Nanobody variants against a DUF1871 domain-containing protein

The target was a DUF1871 domain-containing protein from Bacillales: MEVQVMHMMMYQALDQWDPFRCGEGNYDTEIADAIHAVHDLDSPDKLARKIQGIYEFSFESIIPLEQCKKMAETLLVIKNSGSCTI

The starting nanobody, numbered sequentially along its chain, was: EVQLLESGGGEVQPGGSLRLSCAASGFTFGNSPSSWYRQAPGKQREWVSTILNDGSTHYAESVKGRFTISRDNAKNTLYLQMSSLRAEDTAVYYCARLGIDDSSPPGSGLGFYWGQGTLVTVKP

The predicted pose of the binder on its target:
Amino acid sequence: MEVQVMHMMMYQALDQWDPFRCGEGNYDTEIADAIHAVHDLDSPDKLARKIQGIYEFSFESIIPLEQCKKMAETLLVIKNSGSCTI
Amino acid sequence: EVQLLESGGGEVQPGGSLRLSCAASGFTFGNSPSSWYRQAPGKQREWVSTILNDGSTHYAESVKGRFTISRDNAKNTLYLQMSSLRAEDTAVYYCARLGIDDSSPPGSGLGFYWGQGTLVTVKP
């Protein structure tokens, strides 16, 4: 999968997620950080904790880890369903 | 419960055409990103094509000009029109879509959902 298409899919998933009900378009900084983290991390558990921390830093509120894990798994499927080489 | 059902696979000669369909139920996709993937025997799953929420279409280089992805939101169905088929196109084809499970709480993350696959065999 081309990197641009991959990032557009990840952005759409994260923006529609809207975990604090602020509306779409209110998470651009967090989304950019989360996409960067997806490229650095392959463990769903580690990525989930990183996503949780990114959003906690910005909103001073904790998203339950299970929600972050579901999002992390979705992002890793998007990342790995392209040309995956280990 | 989310379900995706692929159909339209079969055997075809080189140069032939097939149209794959993917019917969705159990949630509303709307204009969510939707994709086709394929897996040949003994190979890793590879991306084939994506249609994004804005309707823009994207293709793997190996299929550009031969495959066309489309979506019919009224029927909640994703399509892949395949033409000029080659032996290298032999694979199980999977549709995949982003969406929220109807049973998920509001504010849950979007899931990436897969169908069961439909086999395409290109034979001499």

Every structure and outcome here came from prediction rather than measurement.

S35F+L98N+L110I yielded a binder predicted to grip the target far less firmly than the starting design. In CDR3, L98 had rested against target A13 and L110 against target Q16, while CDR1 residue S35 had grazed target M9. The variant could not be placed reliably. Making a hydrophobic contact polar at 98 may have hurt, but the three effects were inseparable.

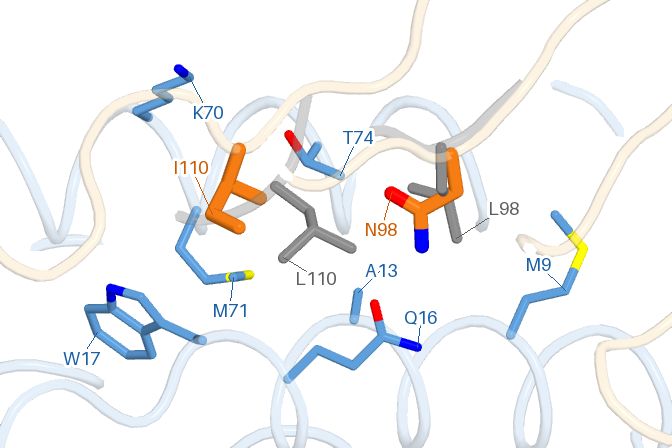
L110I and L98N laid onto the earlier pose, with old side chains gray, new ones orange, and target residues including A13, Q16 and T74 blue. Here and below, any dashes link polar atoms that lie close in one sampled model; a bond that most other predictions lack is treated as absent in the text.

After P33R+Y59V, the binder was expected to hold on far more loosely than the start. P33 in CDR1 had nestled against target M9 and Q12, whereas Y59 in CDR2 had hardly reached target E2. No dependable complex emerged, though a long, charged arginine plausibly fitted poorly in place of a compact proline.

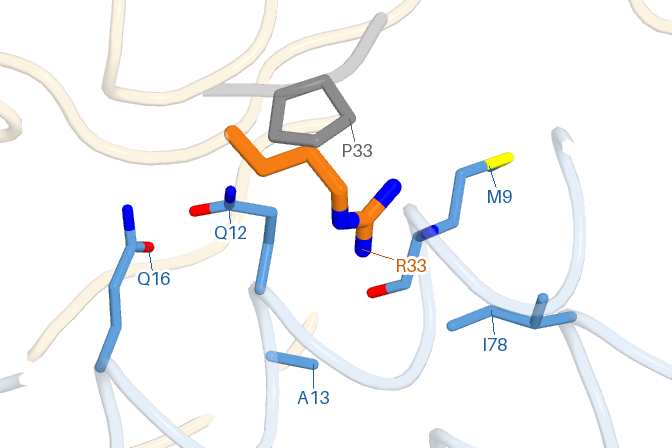
P33R near target M9, Q12 and Q16.

The CDR2 substitutions T50M+H58I greatly weakened predicted binding relative to the start. Binder T50 had contacted target V5 and M9, and binder H58 had shared V5. The new arrangement was uncertain, but more hydrophobic side chains were evidently not enough to suit this nonpolar patch of helix.

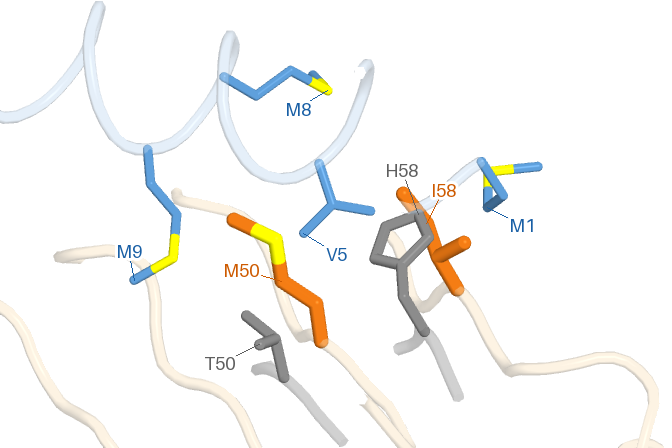
T50M and H58I beside target V5, M8 and M9.

In L52K+S104T+Y113Q, computed binding was sharply diminished, so the start remained the best design so far. L52 in CDR2 had leaned on target M8. In CDR3, S104 had hydrogen-bonded to target K70, which binder Y113 only brushed. Without a trustworthy pose, the cost of a charge beside methionine was just one possible explanation.

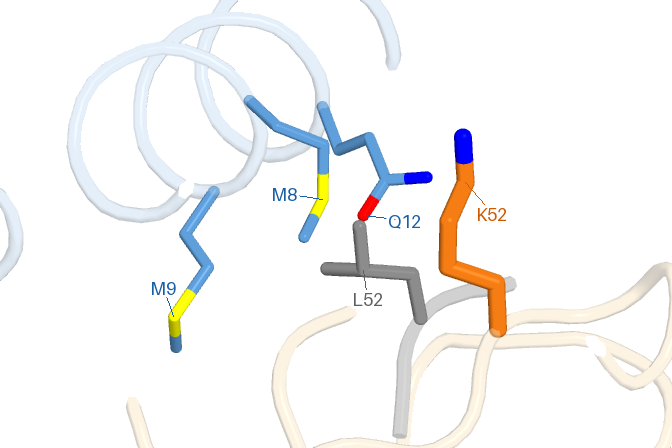
L52K near target M8, M9 and Q12.

What L52M+L98I+G107N did to predicted binding was improve it, and all three substitutions were carried forward. Binder M52 reached target M9 as well as M8, perhaps helped by its flexible side chain. Binder I98 kept the contact with target A13, and position 107 switched its backbone hydrogen bond from target W17 to Q67. Elsewhere, binder N31 and S32 gained hydrogen bonds to target Q16, and binder H58 met target M8, while binder F112 left target M9. The gain belonged to the combination.

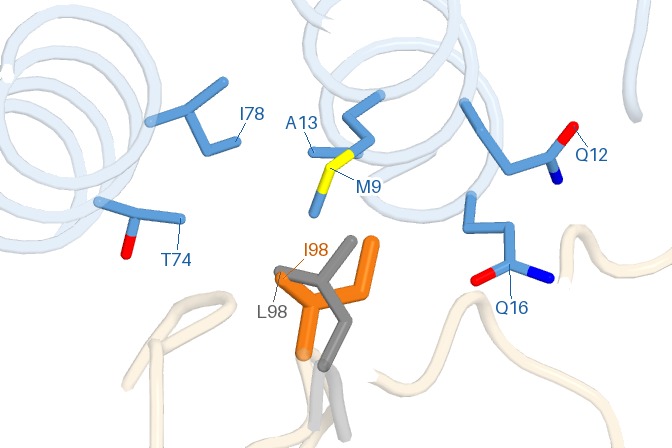
L98I among target M9, A13, T74 and I78.

G109P gave a binder modelled to grip about as firmly as the best design so far, and was not kept. The CDR3 proline settled against target W17, Q67, K70 and M71, where glycine had made little contact. Losses elsewhere may have offset this, including backbone hydrogen bonds from binder N31 to target Q16 and from binder F112 to target T74.

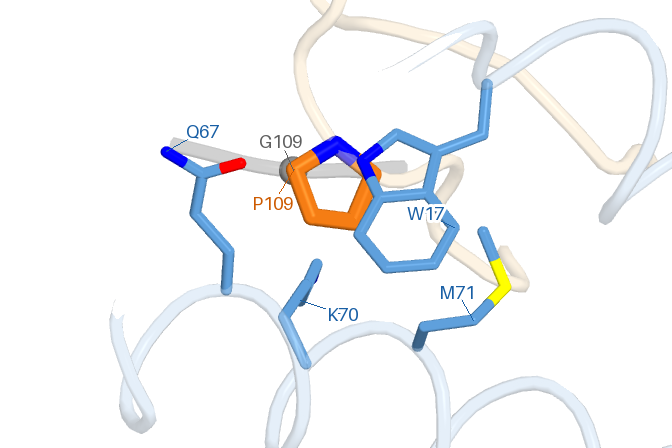
G109P with target W17, Q67, K70 and M71.

After G109N, the predicted hold was looser than that of the best design so far. Binder N109 made a backbone hydrogen bond to target K70, but its neighbor L110 lost one to target T74, apparently a poor trade.

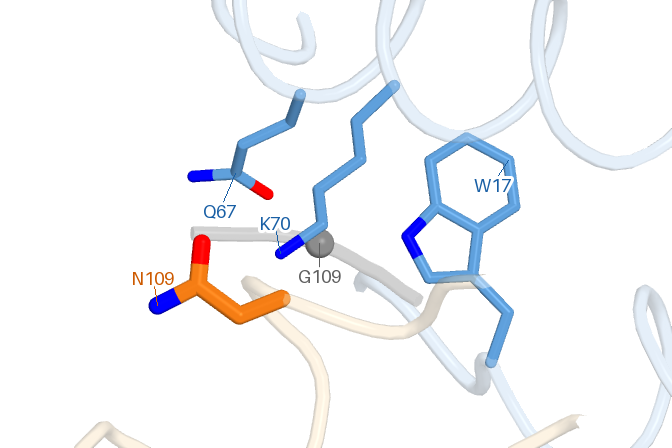
G109N beside target W17, Q67 and K70.

Spanning CDR1 and CDR3, N31Y+S108Q+G111E left predicted binding essentially as it was, and was set aside. Binder Y31 retained the backbone hydrogen bond to target Q16, binder Q108 added one to target W17, and binder E111 formed a salt bridge with target K70. Meanwhile, K70 lost its hydrogen bond with binder Y113. The new polar contacts may only have repaid that loss and the cost of shedding water.

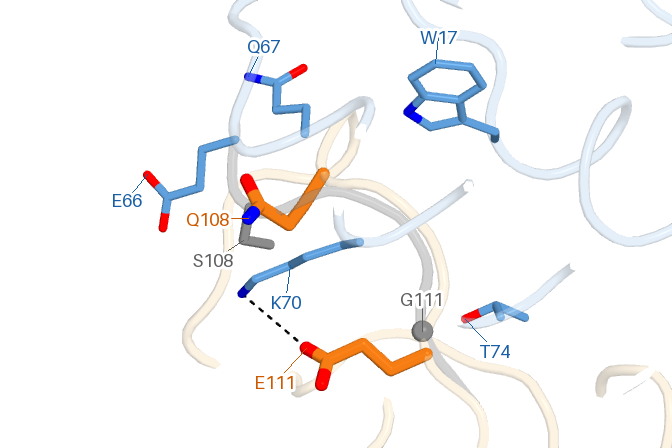
S108Q and G111E near target W17, K70 and T74.

With P106Q, computed binding was diminished against the best design so far. The CDR3 proline had skimmed target R21, and glutamine found no lasting partner. The backbone hydrogen bonds from binder N31 to target Q16 and binder L110 to target T74 disappeared, suggesting that proline's rigidity had helped position the loop.

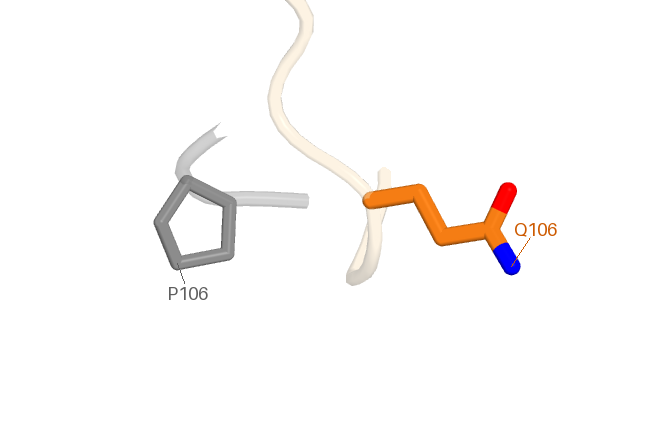
P106Q, with the old binder laid onto the new pose and no target residue close enough to draw.

The effect of N107G on predicted binding was to improve it, making this the best design so far. Restoring glycine moved the backbone hydrogen bond from target Q67 back to W17, possibly because glycine allows a turn that larger residues resist. The result also implied that L52M+L98I, both still present, had supplied the earlier gain despite G107N.

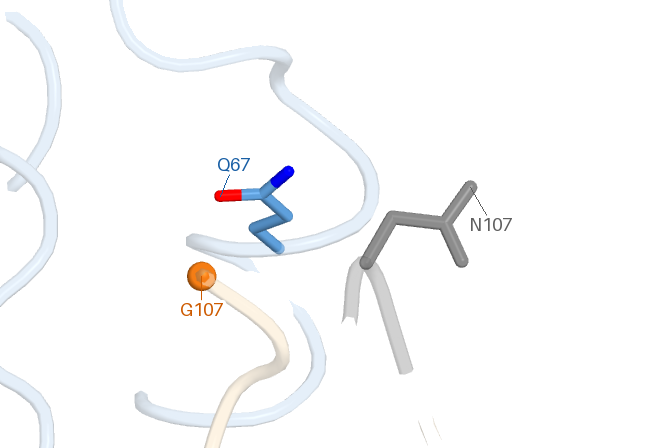
N107G near target Q67, with the old binder laid onto the new pose.

S35G+S108G yielded a binder expected to grip far less firmly than the best design so far. Neither serine had made much contact, yet binder S32 lost its hydrogen bond to target Q16, binder N53 lost packing against target Q12, and binder E61 approached the like charge of target E2. The extra glycines may have loosened the support for CDR1 or CDR3.

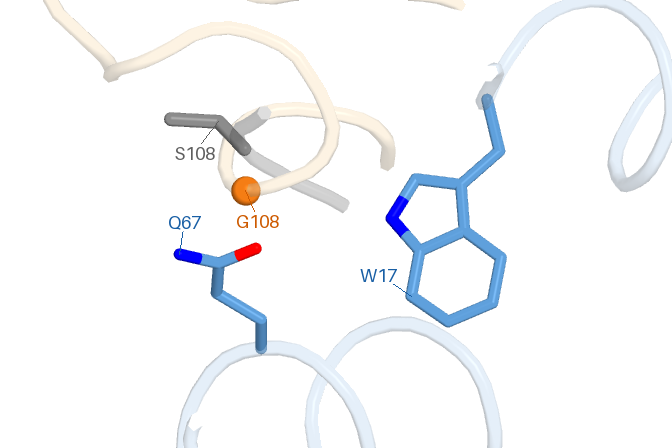
S108G beside target W17 and Q67.

After T50W+G107L, the modelled hold was far looser than that of the best design so far. Binder W50 covered target M1 and I78 in addition to M9, while binder L107 touched target P64 and bonded through the backbone to Q67 instead of W17. That shift echoed N107, although the bulky tryptophan could also have disturbed the fit.

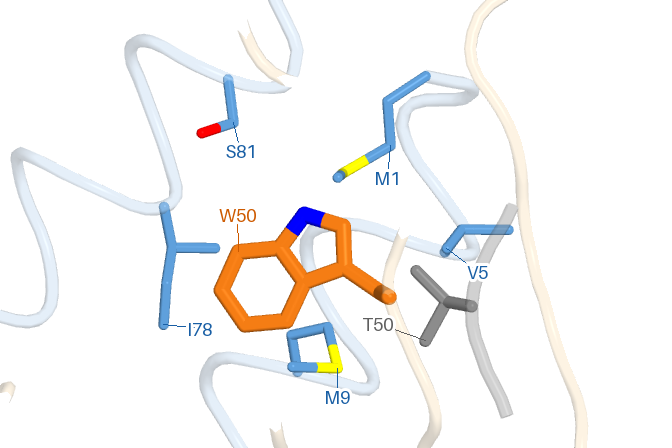
T50W among target M1, V5, M9 and I78.

In CDR3, G109N+G111D greatly weakened predicted binding. Both new residues only brushed target K70, the aspartate forming no salt bridge, and binder G107 lost its backbone hydrogen bond to target W17. As with G109N alone, a nearby backbone contact gave way, which pointed to a distorted loop.

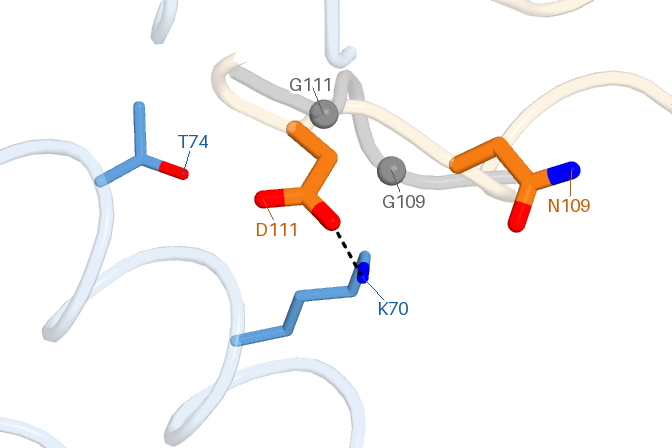
G109N and G111D near target K70 and T74, with the old binder laid onto the new pose.

For S56D+F112Y, computed binding fell far below the best design so far. CDR2 position 56 lost its faint contact with target M8, while Y112 in CDR3 lay against target T74, V77 and I78 just as phenylalanine had. The contacts did not explain so large a drop, though burying a hydroxyl on that mostly nonpolar surface could have been costly.

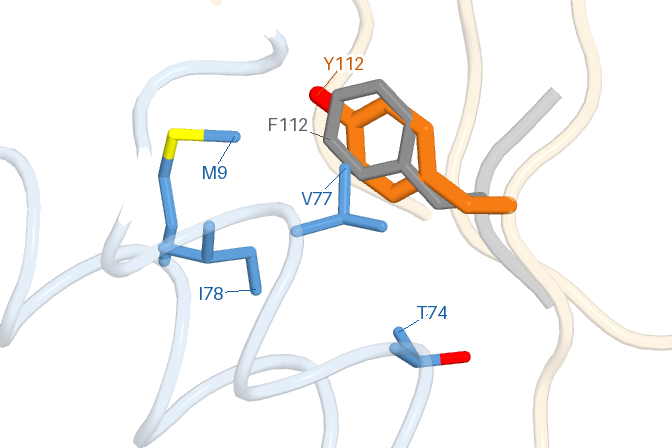
F112Y with target M9, T74, V77 and I78.

What F29S+G109P did to predicted binding, relative to the best design so far, was improve it, and both substitutions were kept. Binder P109 again fitted against target W17, Q67, K70 and M71. In CDR1, position 29 gave up a marginal contact with target Q16, and binder S32 lost its hydrogen bond there. Proline had been neutral alongside binder N107, so the benefit could have come from pairing it with G107, from F29S, or from both.

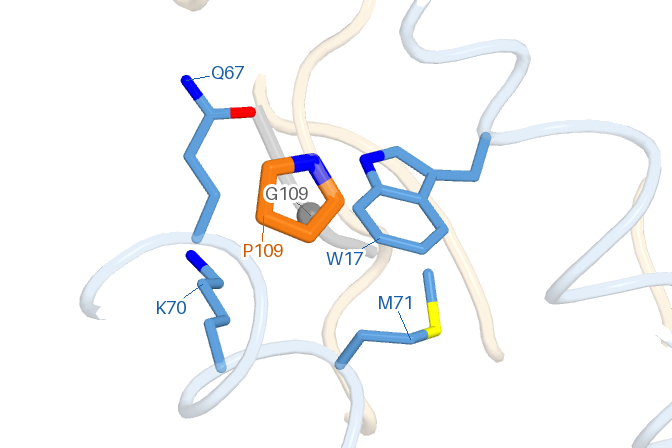
G109P among target W17, Q67, K70 and M71.

S108Y+G111P produced a binder predicted to grip less firmly than that design. Binder Y108 gained packing against target K70, and binder P111 scarcely met target T74. However, binder M52 slipped off target Q12 and binder L110 off target A13, suggesting that the altered loop unsettled existing contacts.

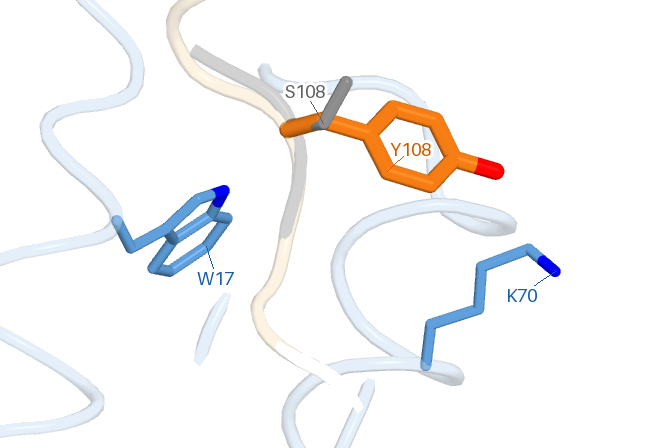
S108Y beside target W17 and K70.

The best design overall carried F29S+L52M+L98I+G109P, had a confidently modelled interface, and was predicted to bind far better than the start: EVQLLESGGGEVQPGGSLRLSCAASGFTSGNSPSSWYRQAPGKQREWVSTIMNDGSTHYAESVKGRFTISRDNAKNTLYLQMSSLRAEDTAVYYCARIGIDDSSPPGSPLGFYWGQGTLVTVKP

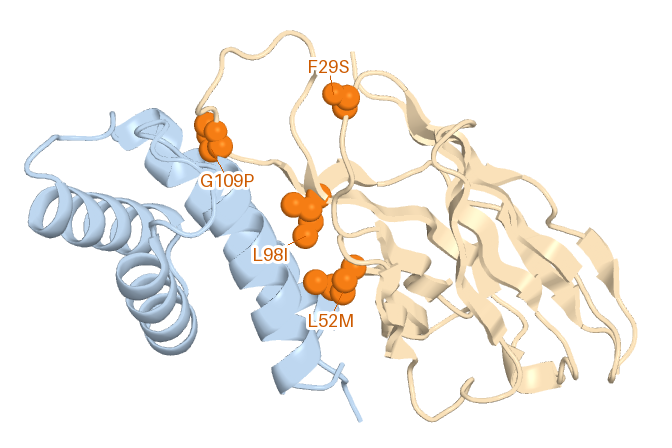
The whole final complex, with the target pale blue, the binder pale orange and side chains that differ from the start as orange spheres.

The predictions favored moderately sized, largely nonpolar side chains against the target's methionine-rich helical surface. Binder M52 covered target M8, M9 and Q12, binder I98 bridged target M9 and I78, and binder F112 lay on target T74, V77 and I78. Compact P33 and T50 and aromatic W47 and H58 extended the binder's packing. Polar links included binder N53 to target Q12, binder N31 to target Q16 through the backbone, and a salt bridge from binder K64 to target E2.

Around target W17, the predictions favored a CDR3 with proline at 106, glycine at 107 and, in the final combination, proline at 109. Binder L110 then packed against target A13, Q16, W17 and M71 and kept its backbone hydrogen bond to T74. Glutamine at binder 106 and asparagine at 107 or 109 were individually disfavored. Charges at binder 33, 52 or 56, polarity at 98, bulk at 50, replacement of S35 and a hydroxyl at 112 also looked worth avoiding, although each was tested only alongside other substitutions.